# Shaping an antibody against an EAL domain-containing protein

The target is an EAL domain-containing protein from an Acidimicrobiales bacterium: MKIDKSFVSEMHRRSEEFTIVRSMIDLGHNLGLKVVAEGVEHADDLQLLRRLGCDLAQGYHLARPLPVDELLGWLAAHEPSTILPRASM

The starting binder is an antibody Fv: VH: EVQLQESGPSLVKPSQTLSLTCSVTGDSITSNDWSWIRKFPGNKLEYMGYILKSGGTSYHPSLKSRISITRDTSKNQHYLQLSSVTTEDTATYYCANRALEYWGEGTLVTVSA VL: DIVLTQSPATLSVTPGDSVSLSCRASQSVDVILHWYQQKSHESPRLLIKYAEILASGIPSRFSGSGSGTDFTLSINSVETEDFGMYFCQQDLSSPPTFGGGTKLEIK

Here is the predicted structure of the unmutated complex.
């Protein structure tokens, strides 16, 4: 089950899109499906997807979906400033 | 970086319409959703409403008959109008984006005869 | 409207203390609960998004937790610049609503 980037890209700043994404993840899991979120380009969205239990995420110009925790780890290794906004003053 | 600045009158008489302008720099007004918040004496905050990127609006139910939020994309501004004001509308008014990441400096509006 | 109840109303502490501020919602807001700081004569500043995500530029001594109806803002080792008002805010249900605030003041 894939979640379109139009919902994913807005969920960090629009609660309607957040609610839609949460509902789609819950639906996919209730049907026994893996859920892929497309178009992940903001660290906040990726952190939210992890918290919501999304299985796979695709973005940051990577060719294929990765497990959400793996993409978070990749991002921390390659774009520390994006992952470390809470450490910045 | 996004910056917001409120402007408008600081004193309004009862029954008049309060009109405020929010000027946005550092972002296009069509790239975000924009909102108005007010803070009453006693530190009570109220989310008055917002205008979406699409131009659709959402208003606090208690204000719906008196409030209008609009925008002018050519001036990169959005506006608050609150009609039929009373002394209970005395507050500091802030503009912000809908997610409340960026706030203006706030402007105190006193409603007094 | 979803009512957010913040407690305590006032919290008096010495710099260096660690503190927790509570926000309780009248019905579930999932994780769509945000925290703001407002110092005297300043605009509110976003601290925490979605219950636990630290906003850009916010010191790591701030953290948030919770989901559903019970939320906590924690400040590890309060600094002098942290004194002021703290508000929680929900955006799951229209209209978005704020808590009544907690005043963090020097003991």

The site comprises a target loop, H12, R13 and R14, and the helical surface around it: E10, M11, S15, E16, F18, T19 and R22 in one stretch, and D44, Q47, L48 and R51 in another. At the start, the heavy chain faces mainly the charged residues in and near the loop, while the light chain covers the hydrophobic F18 and L48 and their polar neighbors.

Binder residues carry H: for the heavy chain or L: for the light, and target residues have no prefix. Numbering is sequential along each chain. Every structure here is a model, and computation rather than experiment decides whether a change strengthens binding, weakens it or leaves it alone. Each trial starts from, and is compared with, the best design so far, called the working design.

## 1. L:I53F

What does an aromatic ring do at this CDR-L2 position? L:I53F is predicted to bind about as well, and the starting sequence remains the working design. Isoleucine rests against L48, while phenylalanine also reaches Q47 and R51, but the wider contact brings no evident benefit.

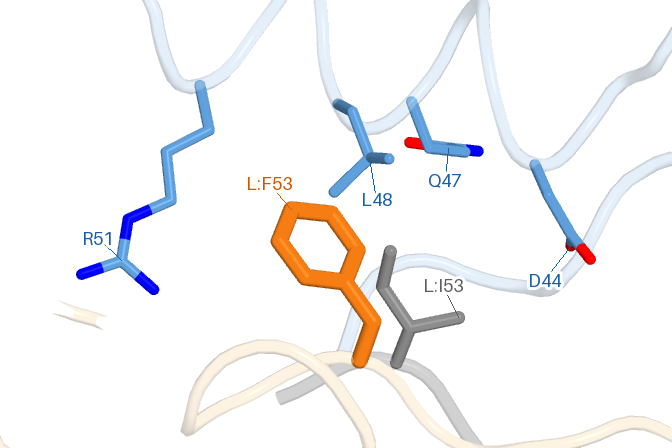
L:I53F is shown near D44, Q47, L48 and R51, with the old side chain gray, the new one orange and target residues blue. Throughout, dashed lines are the polar contacts of just the one model drawn; some don't hold up in repeat predictions, and the text doesn't count them.

## 2. H:S31G

What happens when H:S31G removes a side chain from CDR-H1? The change is computed to be neutral and is not kept. Serine makes a backbone hydrogen bond with R13, whereas glycine has no lasting target contact, which suggests that this bond contributes little.

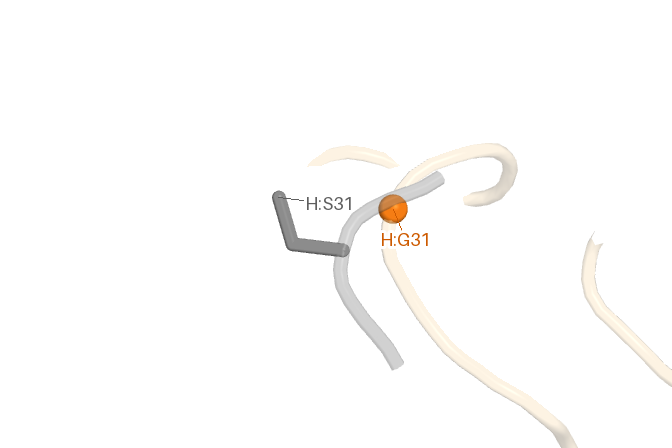
H:S31G is shown with no target residue close enough to draw.

## 3. L:I53D

How does an acid fare in CDR-L2? L:I53D performs about the same in silico and is set aside. Aspartate still touches L48 and adds a salt bridge to R51. The binder shifts, however, losing the packing of L:D30 against R22 and the backbone hydrogen bond between L:G66 and R51. Gain and losses may cancel.

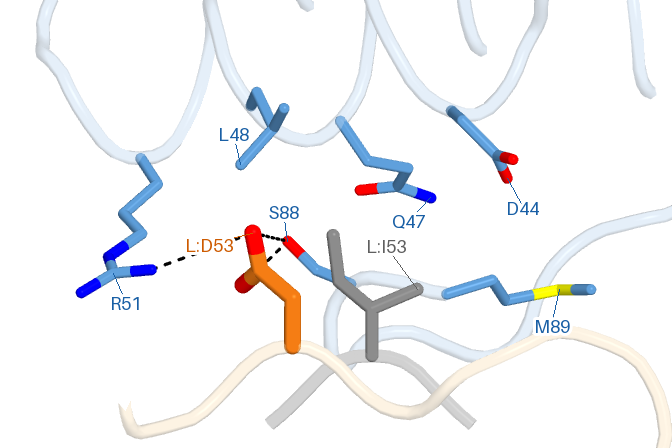
L:I53D appears with target residues including D44, Q47, L48 and R51.

## 4. H:R98H/L:I53Q/L:A55L

What comes of changing CDR-H3 and CDR-L2 together? H:R98H/L:I53Q/L:A55L is predicted to bind worse and is dropped. In the working design, H:R98 sits near the like-charged R14, hydrogen-bonds to S15 and pairs with E16; L:I53 touches L48, and L:A55 has no regular partner. The variant cannot be placed reliably. A shorter, mostly neutral histidine could forfeit the E16 salt bridge, but no change is isolated here.

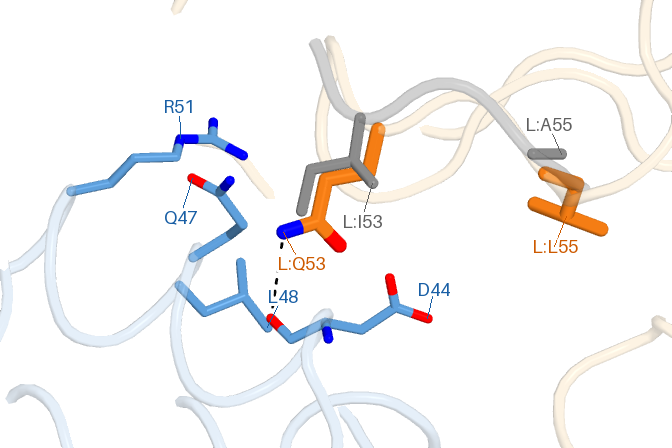
L:I53Q and L:A55L are drawn with D44, Q47, L48 and R51.

## 5. L:L92P

How does CDR-L3 respond to proline? L:L92P leaves predicted binding about level and is not adopted. Leucine grazes T19, and proline grazes S15 instead. The neighboring L:D91 loses its backbone hydrogen bond with S15, apparently at little net cost.

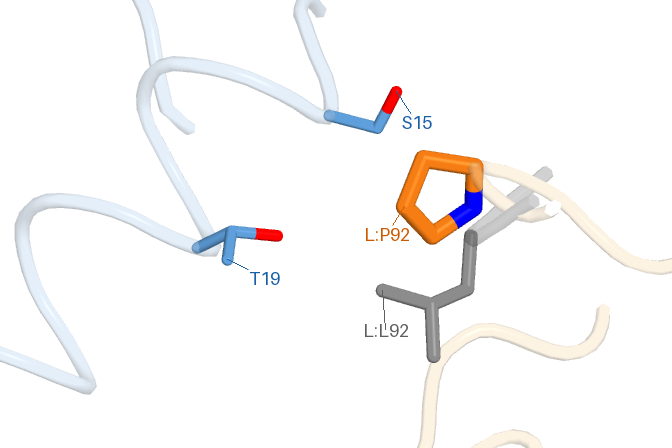
L:L92P is shown beside S15 and T19.

## 6. L:Y50R

What if arginine replaces the tyrosine of CDR-L2? L:Y50R is predicted to bind far worse, so tyrosine stays. It lies against H12, F18 and L48, hydrogen-bonds to the backbone of M11, and makes a backbone hydrogen bond with R51. No dependable arrangement emerges for the variant. A flexible, charged chain probably cannot replace a ring that both fills a largely hydrophobic space and positions a hydroxyl.

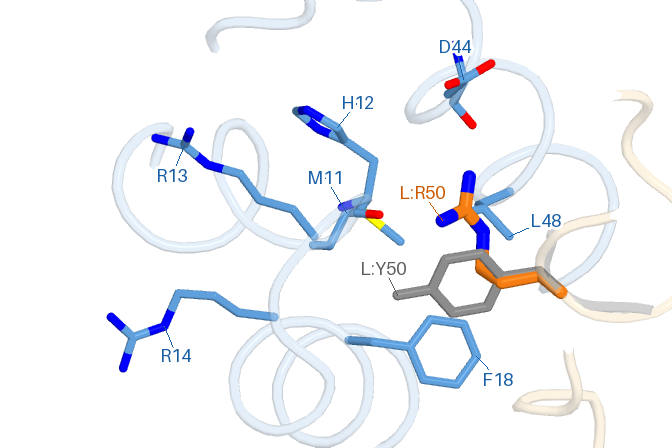
L:Y50R is overlaid on the working design's pose, among residues including M11, H12, F18 and L48.

## 7. H:D33N

What follows when an acid in CDR-H1 becomes its amide? H:D33N is computed to be strongly unfavorable and is rejected. Aspartate forms a salt bridge with R14; with asparagine, the binder's placement is uncertain. Because the two side chains are nearly the same size, the missing charge is the likely cause.

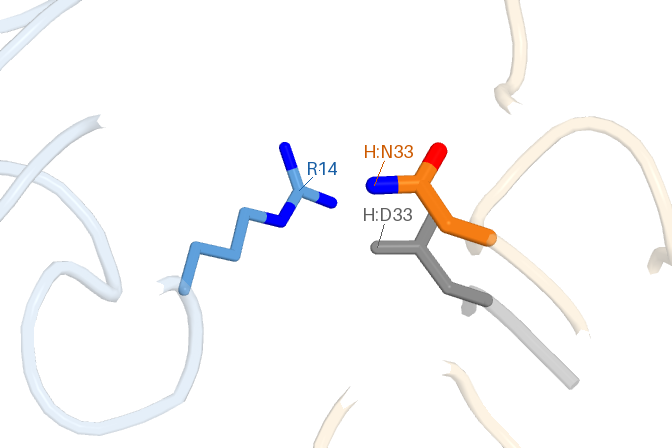
H:D33N is drawn with R14.

## 8. L:S56Y

Does bulk at the end of CDR-L2 matter? L:S56Y roughly matches the working design in silico and is not retained. Neither serine nor tyrosine holds a steady contact with the target, so the ring seems to find nothing useful to cover.

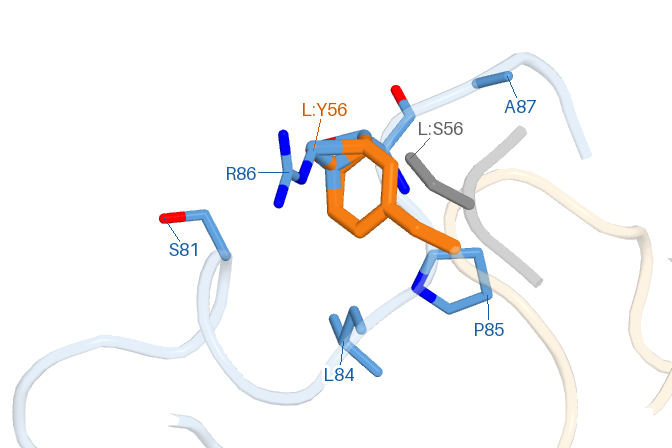
L:S56Y is shown with S81, L84, P85, R86 and A87.

## 9. H:R98S/L:D30S/L:E52Q

Suppose charged residues in CDR-H3, CDR-L1 and CDR-L2 all become neutral: what then? H:R98S/L:D30S/L:E52Q underperforms severely in silico and is discarded. The original residues form salt bridges with E16, R22 and R51, respectively, which their replacements cannot do. The variant has no trustworthy modelled position. Lost charge pairing is a plausible explanation, though each change's share is unknown.

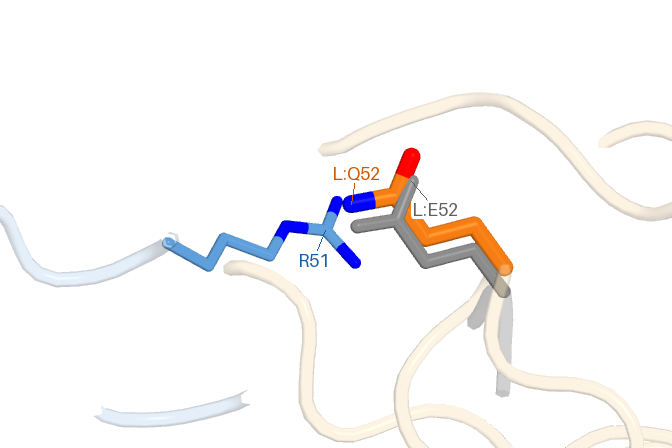
L:E52Q is shown near R51, overlaid on the working design's pose.

## 10. L:S56D

What does a negative charge do at the end of CDR-L2? L:S56D is computed to make little difference, and serine remains. Like serine and tyrosine, aspartate finds no stable partner, consistent with a position outside the interface.

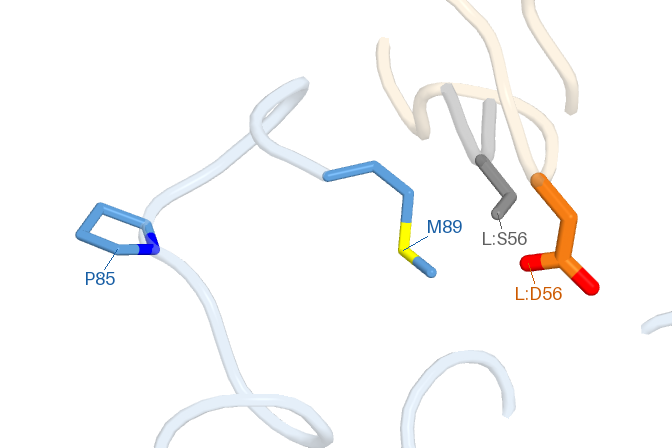
L:S56D appears with P85 and M89.

## 11. H:N32D/L:D91S/L:S94K

What about redistributing charge across CDR-H1 and CDR-L3? H:N32D/L:D91S/L:S94K is predicted to bind better and becomes the working design. Where H:N32 only brushes R13, H:D32 forms a salt bridge with it. L:S91 preserves the backbone hydrogen bond with S15, and L:K94 just reaches E16, where serine has no steady contact.

An added acid suits the arginine-bearing loop, and a less negative CDR-L3 may suit E16. Since the changes arrive together, none can take the credit alone.

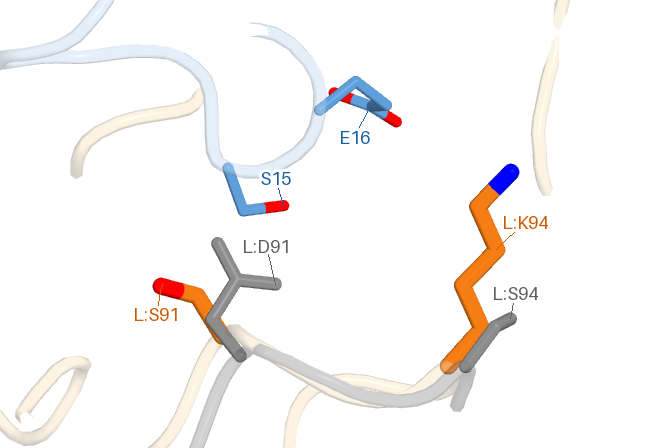
L:D91S and L:S94K are drawn with S15 and E16.

## 12. L:D30P

How does CDR-L1 respond to proline? L:D30P underperforms in silico, so aspartate stays. Proline leans against R22 but cannot reproduce aspartate's salt bridge to it, and the bridge between H:K53 and E10 also disappears. Nonpolar contact with R22 seems a poor exchange, although proline's constraint on the backbone may contribute too.

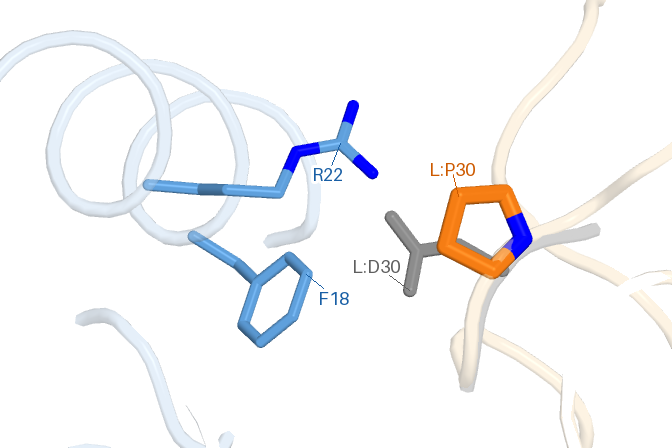
L:D30P is shown near F18 and R22.

## 13. H:S31T

What does an extra methyl group do in CDR-H1? Predicted binding is essentially unchanged by H:S31T, which is not carried forward. Threonine keeps serine's backbone hydrogen bond with R13. Together with the glycine result, this suggests little preference among small residues here.

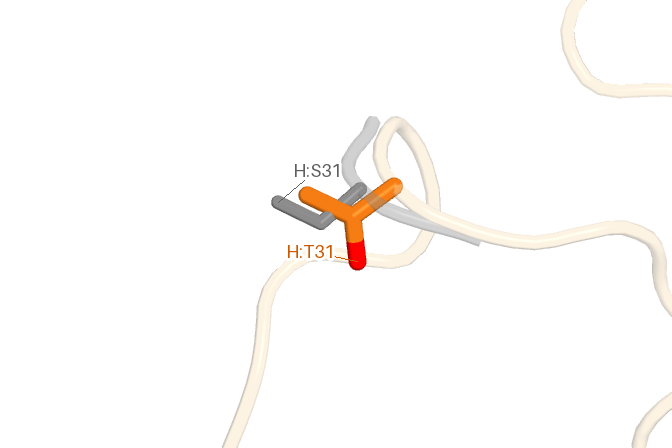
H:S31T is shown with no target residue within drawing range.

## 14. H:L100G

What happens when a CDR-H3 leucine is cut back to glycine? H:L100G outperforms the working design in silico and is carried forward. Neither residue steadily contacts the target, so the effect appears indirect.

H:E101 gains a salt bridge with R13, H:K53 settles against R14, and L:I53 meets D44. H:K53 also ceases to crowd the like-charged R13, while H:S31 loses its backbone hydrogen bond. Glycine's small size or flexibility may let the neighboring residues seat themselves better.

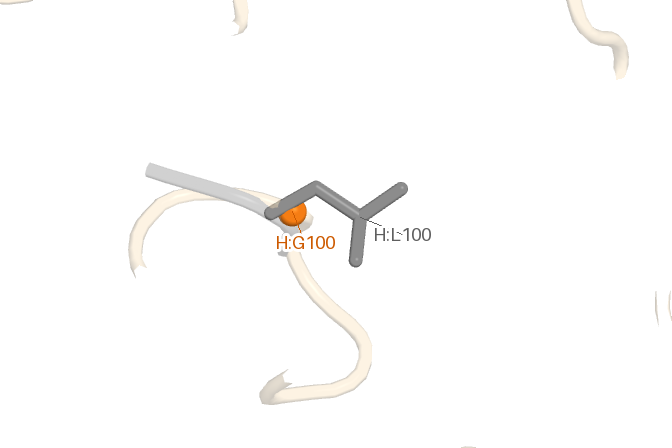
H:L100G is shown without target residues, none being near enough to draw.

## 15. L:E52F

How does a ring compare with an acid in CDR-L2? L:E52F is computed to be favorable and joins the working design. Glutamate lies against R51 and forms a salt bridge with it. Phenylalanine gives up that bridge and spreads across Q47, L48 and R51, while L:V31 loses touch with R51. Covering the leucine and the nonpolar stems of its neighbors is probably worth more than the charge pair.

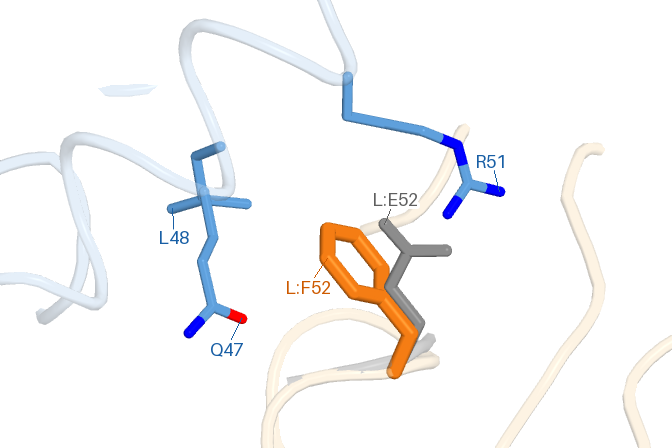
L:E52F is drawn with Q47, L48 and R51.

## 16. H:E101D

Does the length of this CDR-H3 acid matter? H:E101D is predicted to bind about equally well, and glutamate is retained. The shorter aspartate loses the salt bridge with R13, and H:K53 again comes close to that arginine. Both look costly, so the contacts do not explain the result.

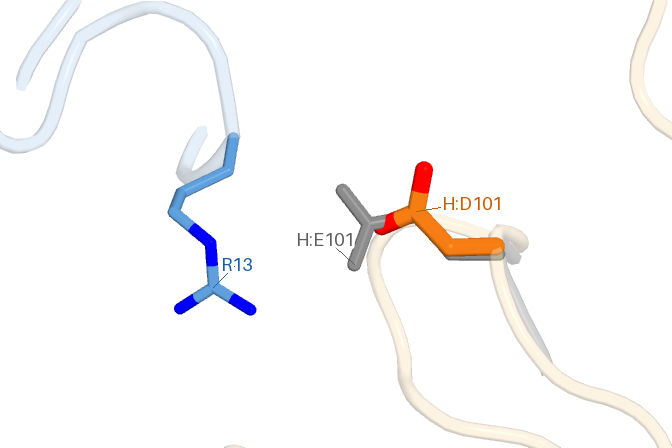
H:E101D is shown with R13.

## 17. L:I32Y

What if tyrosine replaces isoleucine in CDR-L1? With L:I32Y the design is predicted to bind far worse, and isoleucine stays. Both residues sit against S15 and F18. Tyrosine adds a hydrogen bond to the backbone of M11, but L:F52 loses contact with L48. The larger ring may disturb nearby packing, though the contacts hardly account for so large a drop.

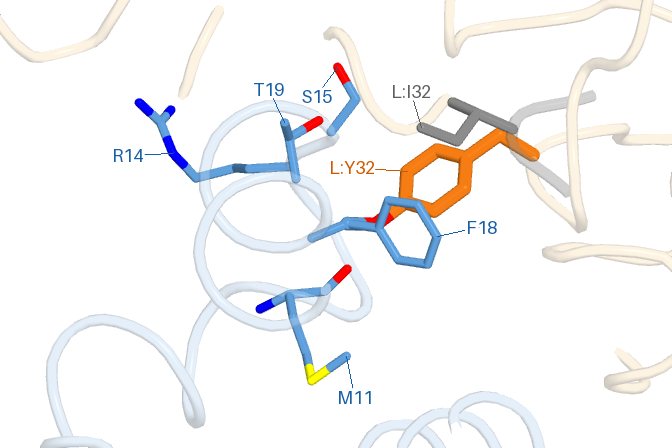
L:I32Y appears among M11, R14, S15, F18 and T19.

## 18. H:A99G/H:E101D/L:F52E

What results from shortening two CDR-H3 side chains while returning glutamate to CDR-L2? H:A99G/H:E101D/L:F52E is computed to be highly unfavorable and is not kept. Glycine only skims R13 where alanine rests against it, and H:D101 lacks the R13 salt bridge. L:E52 recovers its bridge to R51 but gives up Q47 and L48.

Elsewhere, H:K53 trades its closeness to R14 for R13, and L:I53 leaves D44, while H:S31 regains its bond with R13 and L:V31 its contact with R51. Trial 15 suggests that losing phenylalanine contributes. H:E101D alone is neutral, and H:A99G is never tested separately.

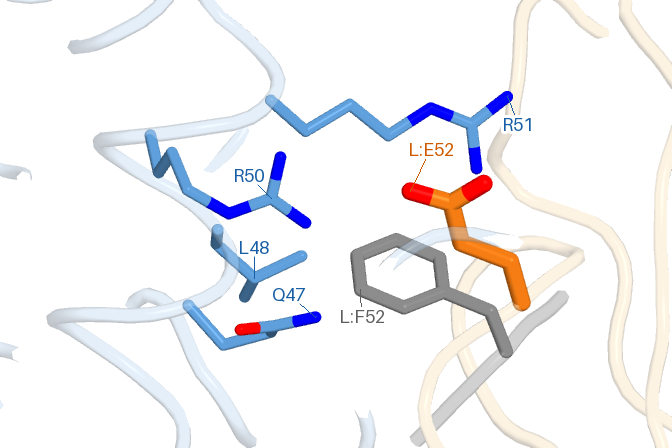
L:F52E is drawn with Q47, L48, R50 and R51.

## What this target wants

The best design overall comes from trial 15 and carries H:N32D/H:L100G/L:E52F/L:D91S/L:S94K. It is predicted to bind far better than the start, with a confidently modelled interface.

Its sequence is: VH: EVQLQESGPSLVKPSQTLSLTCSVTGDSITSDDWSWIRKFPGNKLEYMGYILKSGGTSYHPSLKSRISITRDTSKNQHYLQLSSVTTEDTATYYCANRAGEYWGEGTLVTVSA VL: DIVLTQSPATLSVTPGDSVSLSCRASQSVDVILHWYQQKSHESPRLLIKYAFILASGIPSRFSGSGSGTDFTLSINSVETEDFGMYFCQQSLSKPPTFGGGTKLEIK

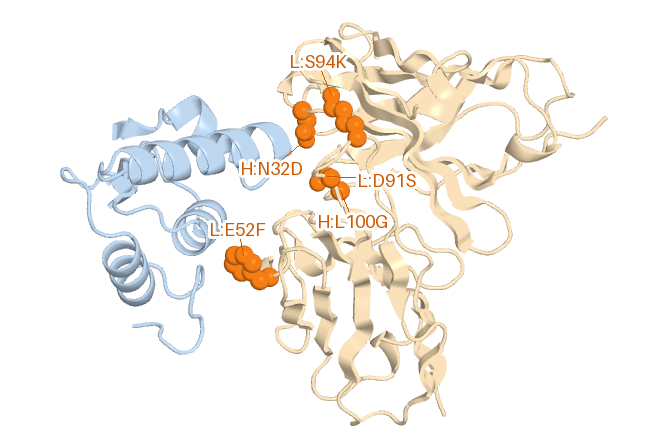
The whole final complex shows the target in pale blue and the binder in pale orange, with side chains that differ from the start as orange spheres.

The predictions favor acids facing R13 and R14. The clearest case is H:D33 opposite R14. H:D32 and H:E101 both pair with R13, although the first is never tested alone and the second tolerates shortening. Alanine at H:99 lies against the same arginine, and glycine is preferred to leucine at H:100. Complementary charges surround this region and continue across the light chain: H:K53 with E10, H:R98 with E16, L:D30 with R22 and L:K49 with D44.

Over F18 and L48, the predictions favor well-fitted hydrophobic side chains: tyrosine at L:50, phenylalanine at L:52 and isoleucine at L:32. Positions H:31, L:53, L:56 and L:92 tolerate the single changes tried without gaining from them.

The computed results argue against neutralizing H:D33, or placing arginine at L:50, tyrosine at L:32 or proline at L:30. They also suggest caution at H:R98, since both combinations that replace it underperform. A new hydrogen bond or salt bridge is no guarantee of better predicted binding, particularly when neighboring packing is lost with it.